Q: The target is the CO dehydrogenase protein CooF: MKKIHIQKDICIGCGLCRVYCATQHSDSKDIIKAHRKESPKAIPRLKVERQNDTSFSVPCRHCDEPWCVYSCLTGAMSKDPVTGVVTSDPDKCIGCWTCVVSCPNSALVKDTLTKVVKKCDLCPGLEIPACVANCPNEAIVLITDDTPVAVAKK

The starting minibinder is: NEELSDEEMYDMAEKAMKSEDPEEIEEVIIKFIRIYRRSRGLSKKTKKFIKKLIYKLTDILYKFLQ

Folding the sequences together gives this model.
């Protein structure tokens, strides 16, 4: 079962995770080519908090008790019983934002342009999510069956 | 050998902020993060300065996607 954890005491709030999350969810998946006027612009599916003396990344944790799933009346939000991945189906999402308000970690993103919620999908097609792979402090980790995975970029 | 003066860091950051190459910007970000993590004698003021440079550079890198 897959989960994302943030080690808030290690994170410095730099935002590289946000940059590469948005890049991975862009059409080109390349920051240089995305510079060439992708439309609509890719948005990150995690947040970075930089407030007072605290700063940390806010990724979706793919919770065992997913209030985003419980609160979704259309059935757009679901948790895979085998992988544990929580995803939203954009064809079923009506943009009510109830899941955004219900998330205890405030990790979901409103896409007001398309009127659907955006959230972490654990980067289908990648072995290691882009935020994990590109965190130089190893503050964001992927847990797979209690085995943390971190990849230093350099 | 891995230590840079405040002036050297400022000059590197200024050059990187004008760069059109996101890999060049990223390399400077990672270098500043490494300095931030490893330096034991840095004042609280100096650490805030380095962190602000890191934030400026990552925000510029993010603007490539906007």
């Amino acid at each position: 079962m897959k989960k994302i954890h943030i080690q808030k005491d290690i994170c410095i709030g730099c935002g590289l995770c946000r940059v590469y999350c948005a890049t991975q969810h862009s059409d080109s998946k390349d920051i240089i080519k995305a510079h060439r006027k992708e439309s609509p612009k890719a948005i990150p599916r995690l947040k970075v908090e930089r407030q007072n003396d605290t700063s940390f990344s806010v990724p979706c944790r793919h919770c065992d008790e997913p209030w985003c799933v419980y609160s979704c009346l259309t059935g757009a939000m679901s948790k895979d019983p085998v992988t544990g991945v929580v995803t939203s189906d954009p064809d079923k999402c009506i943009g009510c934002w109830t899941c955004v308000v219900s998330c205890p970690n405030s990790a979901l993103v409103k896409d007001t342009l398309t009127k659907v919620v955006k959230k972490c999908d654990l980067c289908p097609g990648l072995e290691i999510p882009a935020c994990v792979a590109n965190c130089p402090n190893e503050a964001i980790v992927l847990i797979t069956d209690d085995t943390p995975v971190a990849v230093a970029k350099k | 050998n891995e230590e840079l003066s405040d002036e050297e860091m400022y000059d590197m950051a200024e050059k990187a902020m004008k760069s059109e190459d996101p890999e060049e910007i990223e390399e400077v970000i990672i270098k500043f993060i490494r300095i931030y993590r490893r330096s034991r004698g840095l004042s609280k003021k100096t650490k805030k300065f380095i962190k602000k440079l890191i934030y400026k550079l990552t925000d510029i890198l993010y603007k490539f996607l906007q």

A: All structures and outcomes here are computed predictions, not measurements.

Q: What does E26→W/T58→W/F64→S do to the binder?

A: On binder helix 2, E26 hydrogen-bonds to target Y20. On helix 3, T58 touches target C14, L16 and R50, and F64 rests on target I31 and H35. Predicted affinity is far lower. The binder has no reliable placement, so the cause is unclear.

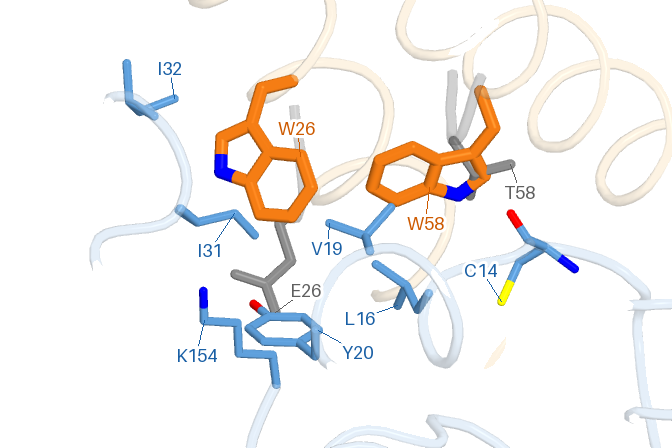
T58→W/E26→W (old side chains gray, new orange) near target C14, L16 and Y20 (blue). In every panel, a dashed line is a polar contact in that particular model; some don't hold up in repeat predictions, and the text doesn't count them.

Q: What about E26→I/R37→M/I54→A?

A: E26 meets target Y20, R37 bonds to target P136's backbone, and I54 touches target C14. This candidate is predicted to bind far worse than the start. Its position is too uncertain to show why.

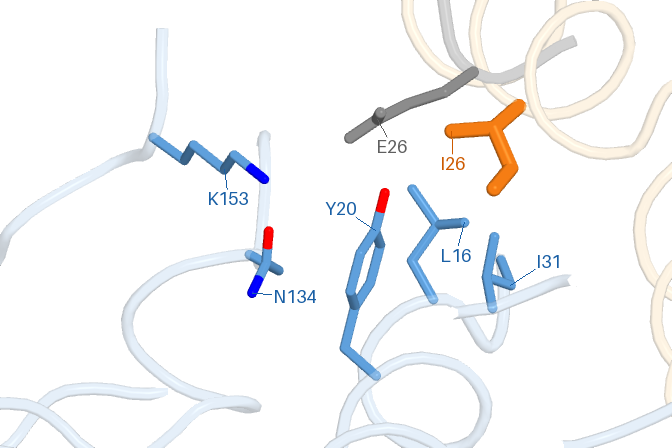
E26→I near target L16 and Y20.

Q: And Y55→L/D59→L/Y62→F, along helix 3?

A: Y55 covers the target's I12–C14 loop, D59 forms salt bridges with target R18 and R50, and Y62 touches target R18, V19 and P44. The modelled interface deteriorates. The binder shifts: L55 only grazes the loop and L59 disengages. Leucines probably replace neither the broad ring nor the charge.

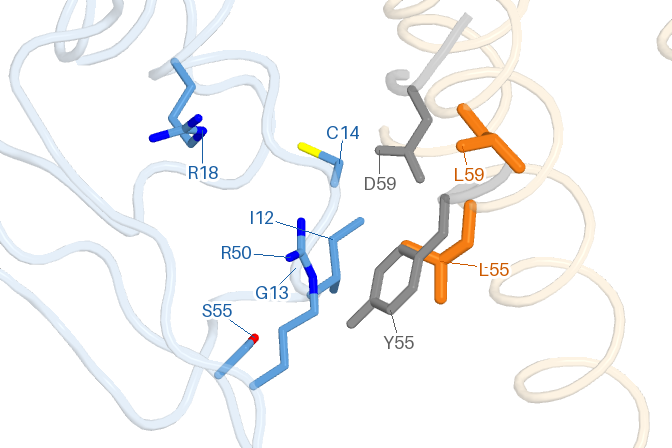
Y55→L/D59→L with target I12, R18 and R50.

Q: How does I33→L/R37→F/Y55→H fare?

A: I33 spans target I12, C14 and P136, R37 bonds to that proline, and Y55 covers the loop. It comes out behind in the prediction. H55 keeps tyrosine's bond to target I12's backbone, but L33 and H55 both lose target C14, possibly leaving it poorly covered.

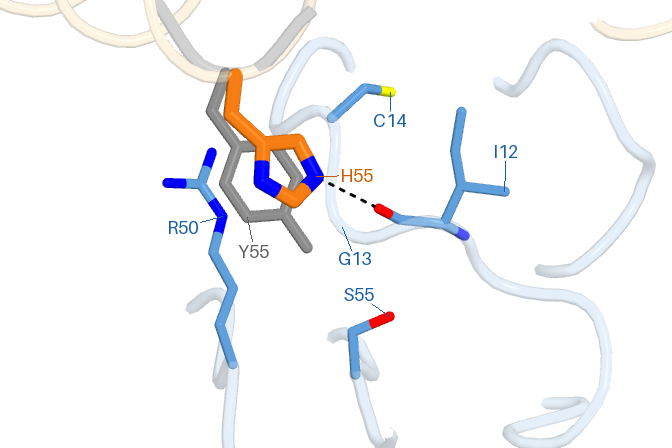
Y55→H beside target I12, G13 and R50.

Q: What happens with E24→V/T58→F/F64→L?

A: E24 has no lasting partner, T58 hydrogen-bonds to target C14 and R50, and F64 touches target I31 and H35. Predicted affinity is lower. F58 trades those bonds for packing against target C14, G15 and V19, while L64 makes only a backbone bond to target R36. Either exchange might contribute.

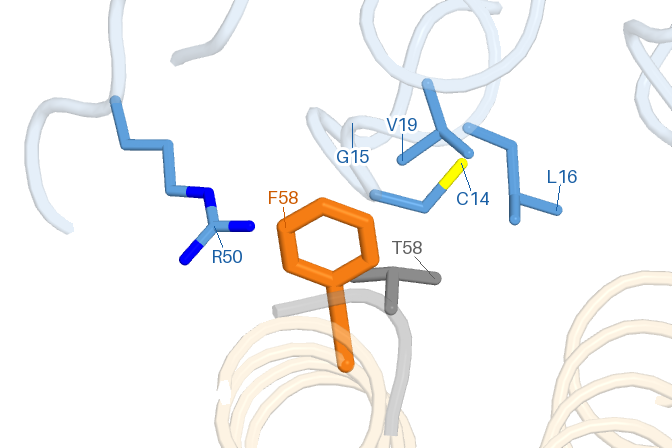
T58→F with target C14, G15 and V19.

Q: What of E26→Q/I30→T/F64→L?

A: E26 bonds to target Y20, I30 brushes target K154, and F64 lies against target I31 and H35. The candidate falls far behind in the prediction, with no dependable arrangement to explain it.

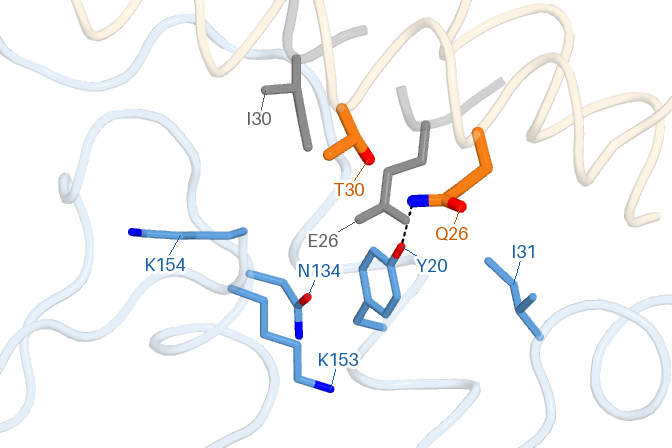
E26→Q/I30→T near target Y20 and K154.

Q: And E26→I/Y55→W/T58→F?

A: E26 contacts target Y20, while Y55 and T58 engage the target's loop and R50. The modelled interface improves, and these substitutions carry forward as the best design so far. I26 meets target L16, W55 keeps the bond to target I12, and F58 covers target C14, G15 and V19. Nonpolar packing plausibly suits this patch, though I26 and F58 also appear in losing candidates, so context seems to matter.

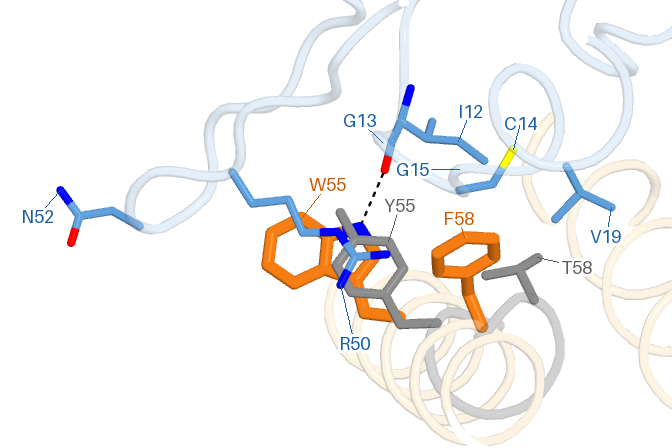
Y55→W/T58→F with target I12, C14, V19 and R50.

Q: Building on that, what does I33→S/R38→F/I54→V do?

A: I33 touches target I12, C14, P136 and N137, R38 is unengaged, and I54 meets target C14. Predicted affinity is higher, so all three join the best design so far. S33 retains only target P136, F38 reaches target E138, and V54 adds target I12. Binder I29 and I30 gain packing too. Smaller side chains may let the helices settle closer, but no substitution is isolated.

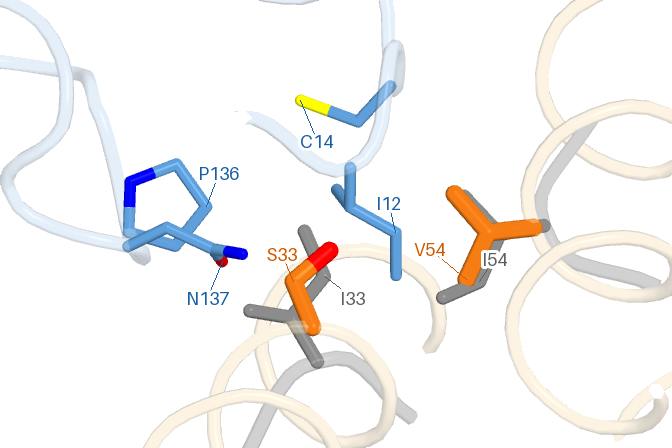
I33→S/I54→V with target I12, C14 and P136.

Q: How about I30→V/Y36→F/R37→Q?

A: I30 bridges target L16 and P136, Y36 touches target I12, and R37 bonds to target N137's backbone. This is predicted to bind worse than the best design so far. F36 keeps its contact, but V30 hardly reaches its partners and Q37 loses the bond, suggesting that length matters at both positions.

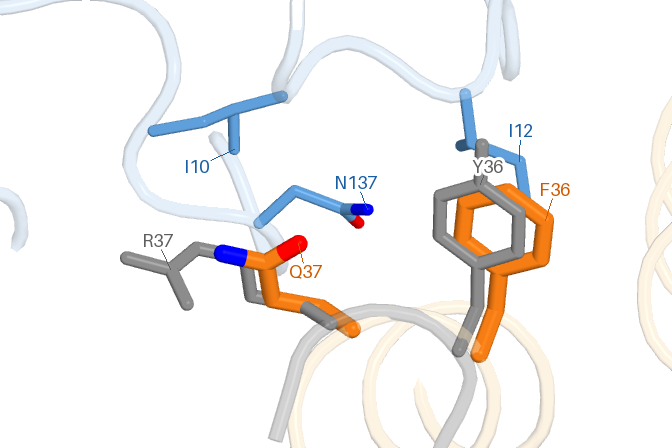
R37→Q/Y36→F with target I10, I12 and N137.

Q: And Y36→W/I50→F/Q66→Y?

A: Y36 rests on target I12, I50 grazes it, and terminal Q66 brushes target K41. Predicted affinity drops. W36 spreads over target I10–I12 and Y66 bonds to target H35, but binder I29, F38 and W55 lose contacts. The added bulk may disturb packing elsewhere.

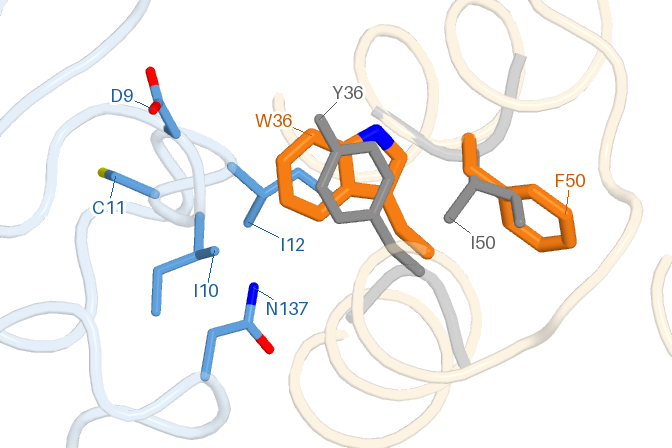
Y36→W/I50→F near target I10, C11 and I12.

Q: What comes of M17→I/I29→T/F64→V?

A: M17, on helix 1, is unengaged, I29 covers target C14 and L16, and F64 now only skims target I32 and R36. The modelled interface deteriorates. T29 loses target C14, and a smaller, polar residue probably suits that nonpolar spot less well.

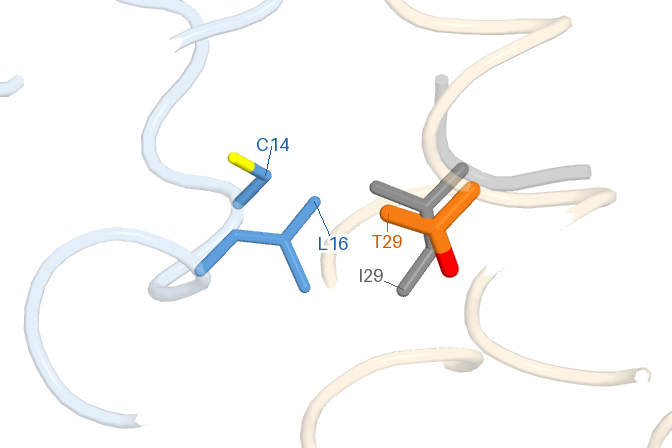
I29→T beside target C14 and L16.

Q: What about K52→F/L61→Q/Y62→H?

A: K52 forms a salt bridge with target D53, L61 grazes target L16 and V19, and Y62 hydrogen-bonds to target R18. Predicted affinity is much lower. Neither F52 nor H62 holds on to the target, so losing two polar anchors is a likely cause.

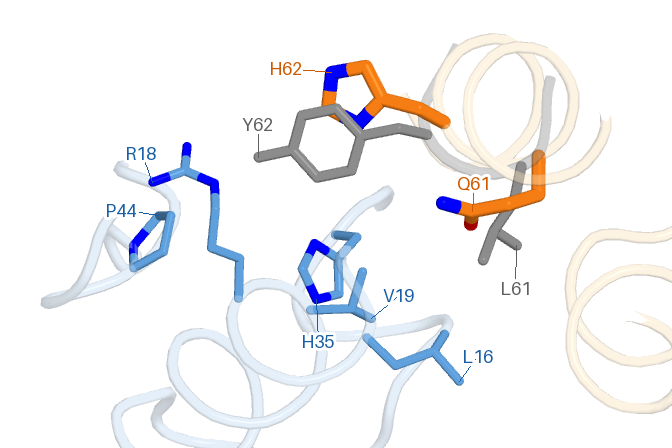
Y62→H/L61→Q near target R18 and V19.

Q: And Y36→L/K52→H/L65→W?

A: Y36 meets target I12, K52 pairs with target D53, and L65 sits among target V19, I31 and H35. The prediction puts this far behind. H52 scarcely reaches the aspartate, W65 swaps target I31 for K41, and helix 2 sheds contacts. Lost charge and extra bulk could both contribute.

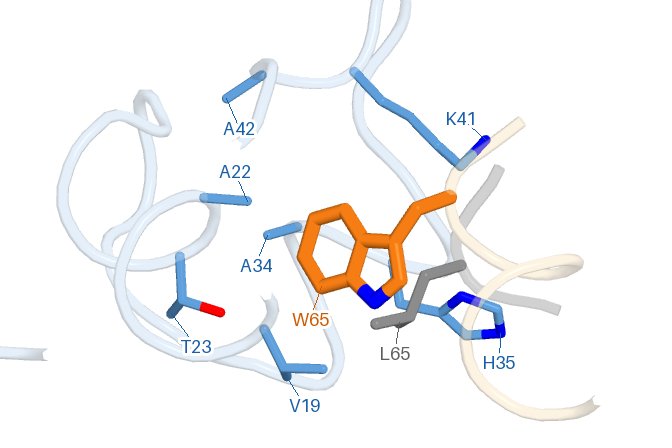
L65→W with target V19, H35 and K41, the old binder overlaid on the new pose.

Q: How does R34→E/K51→R/Y62→L fare?

A: R34 bonds to target P136's backbone, near the like-charged target K153. K51 engages target I12, D53 and S55, and Y62 bonds to target R18. The candidate is predicted to bind worse. R51 adds target C11 and T54, but E34 and L62 lose their hydrogen bonds, which probably outweighs that gain.

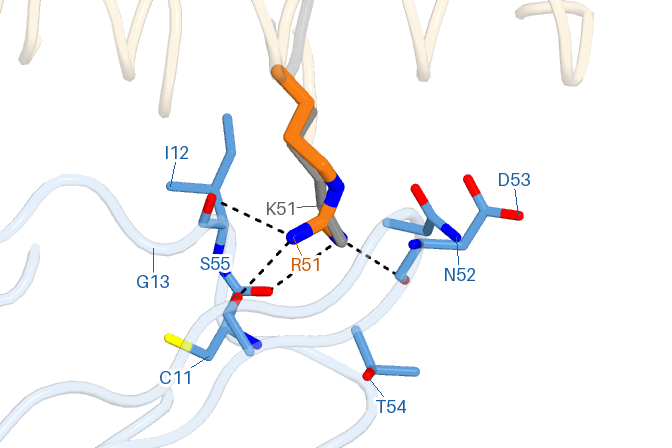
K51→R with target C11, D53 and T54.

Q: What happens with I26→V/Y36→T/W55→E?

A: I26 touches target L16, Y36 touches target I12, and W55 engages target I12, R50 and S55. It comes out behind in the prediction. V26 keeps its partner and T36 adds a bond to target N137, but E55 retains only target R50. An opposite charge seems a poor substitute for the ring.

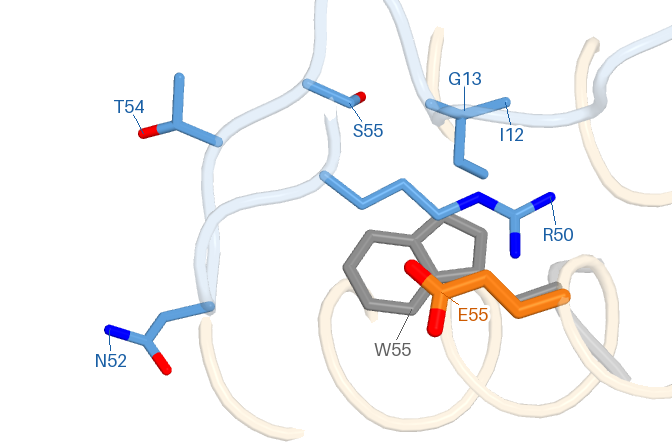
W55→E with target I12, R50 and S55.

Q: And I29→S/F58→L/F64→M?

A: I29 covers target C14 and L16, F58 covers target C14, G15 and V19, and F64 makes only glancing contact. The modelled interface deteriorates sharply. S29 disengages and L58 no longer reaches target V19, probably leaving the nonpolar center underfilled.

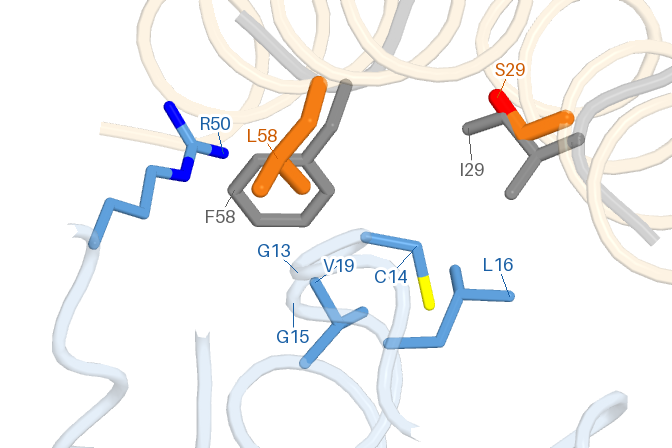
F58→L/I29→S with target C14, L16 and V19.

Q: What does I26→V/Y36→K/F64→G do?

A: I26 rests on target L16, Y36 on target I12, and F64 skims target I32 and R36. Predicted affinity is far lower. The binder moves, V26 meets target Y20 instead, and K36 and G64 are unengaged. Lysine may cover the isoleucine poorly, and glycine may loosen the helix.

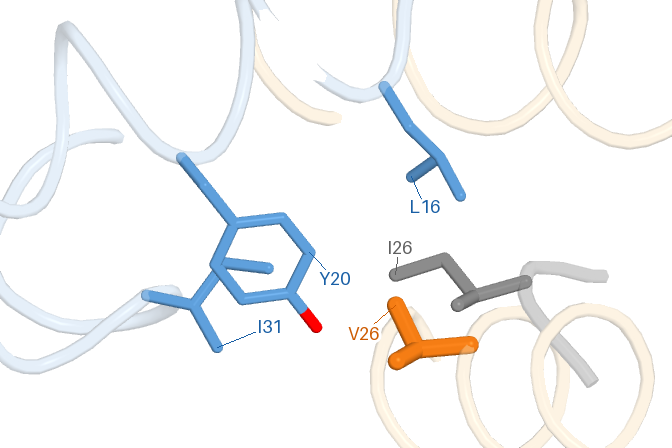
I26→V near target L16 and Y20.

Q: How about I30→F/R34→W/F58→I?

A: I30 spans target L16 and P136, R34 bonds to that proline, and F58 covers target C14, G15 and V19. This is predicted to bind much worse. F30 adds target N134, but W34 disengages and I58 misses target V19. As with leucine, position 58 may lack the ring's reach.

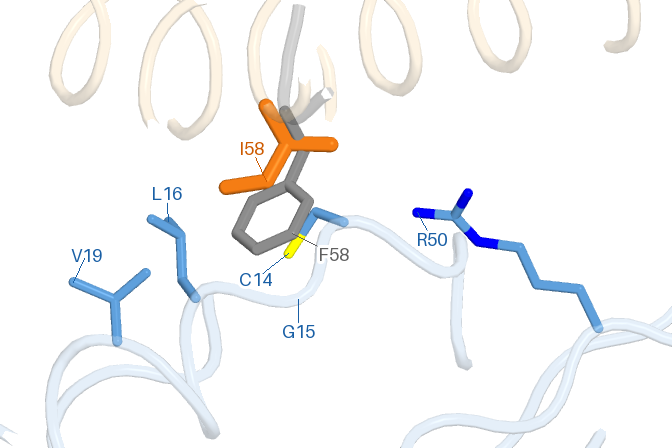
F58→I with target C14, G15 and V19.

Q: Which design is best overall?

A: The one combining E26→I/Y55→W/T58→F with I33→S/R38→F/I54→V. It is predicted to bind far better than the start, with a confidently modelled interface.

Its sequence is: NEELSDEEMYDMAEKAMKSEDPEEIIEVIIKFSRIYRFSRGLSKKTKKFIKKLVWKLFDILYKFLQ

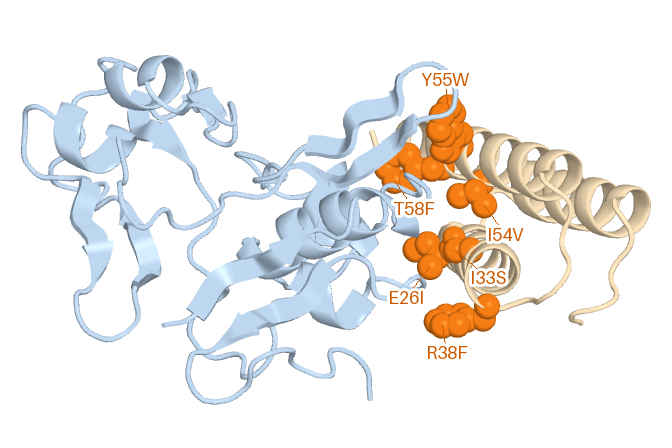
The final complex, with the target pale blue, the binder pale orange and substituted side chains as orange spheres.

Q: What does this target want from a binder?

A: The predictions favor nonpolar cover for target I12, C14, L16, V19 and P136, supplied by binder I26, I29, I30, V54 and L65 and the rings of Y36, W55 and F58. Small residues at 33 and 54 do well together with F38.

Around that center, they favor polar anchors: binder K48, K51 and K52 toward target D53, binder D59 and Y62 toward target R50 and R18, and binder R34 and R37 toward the target backbone at P136 and N137.

They argue against polar residues at 29, aliphatic ones at 58, extra bulk at 36 or 65, and removing those anchors. Because substitutions always come in groups, each single-position preference remains an inference.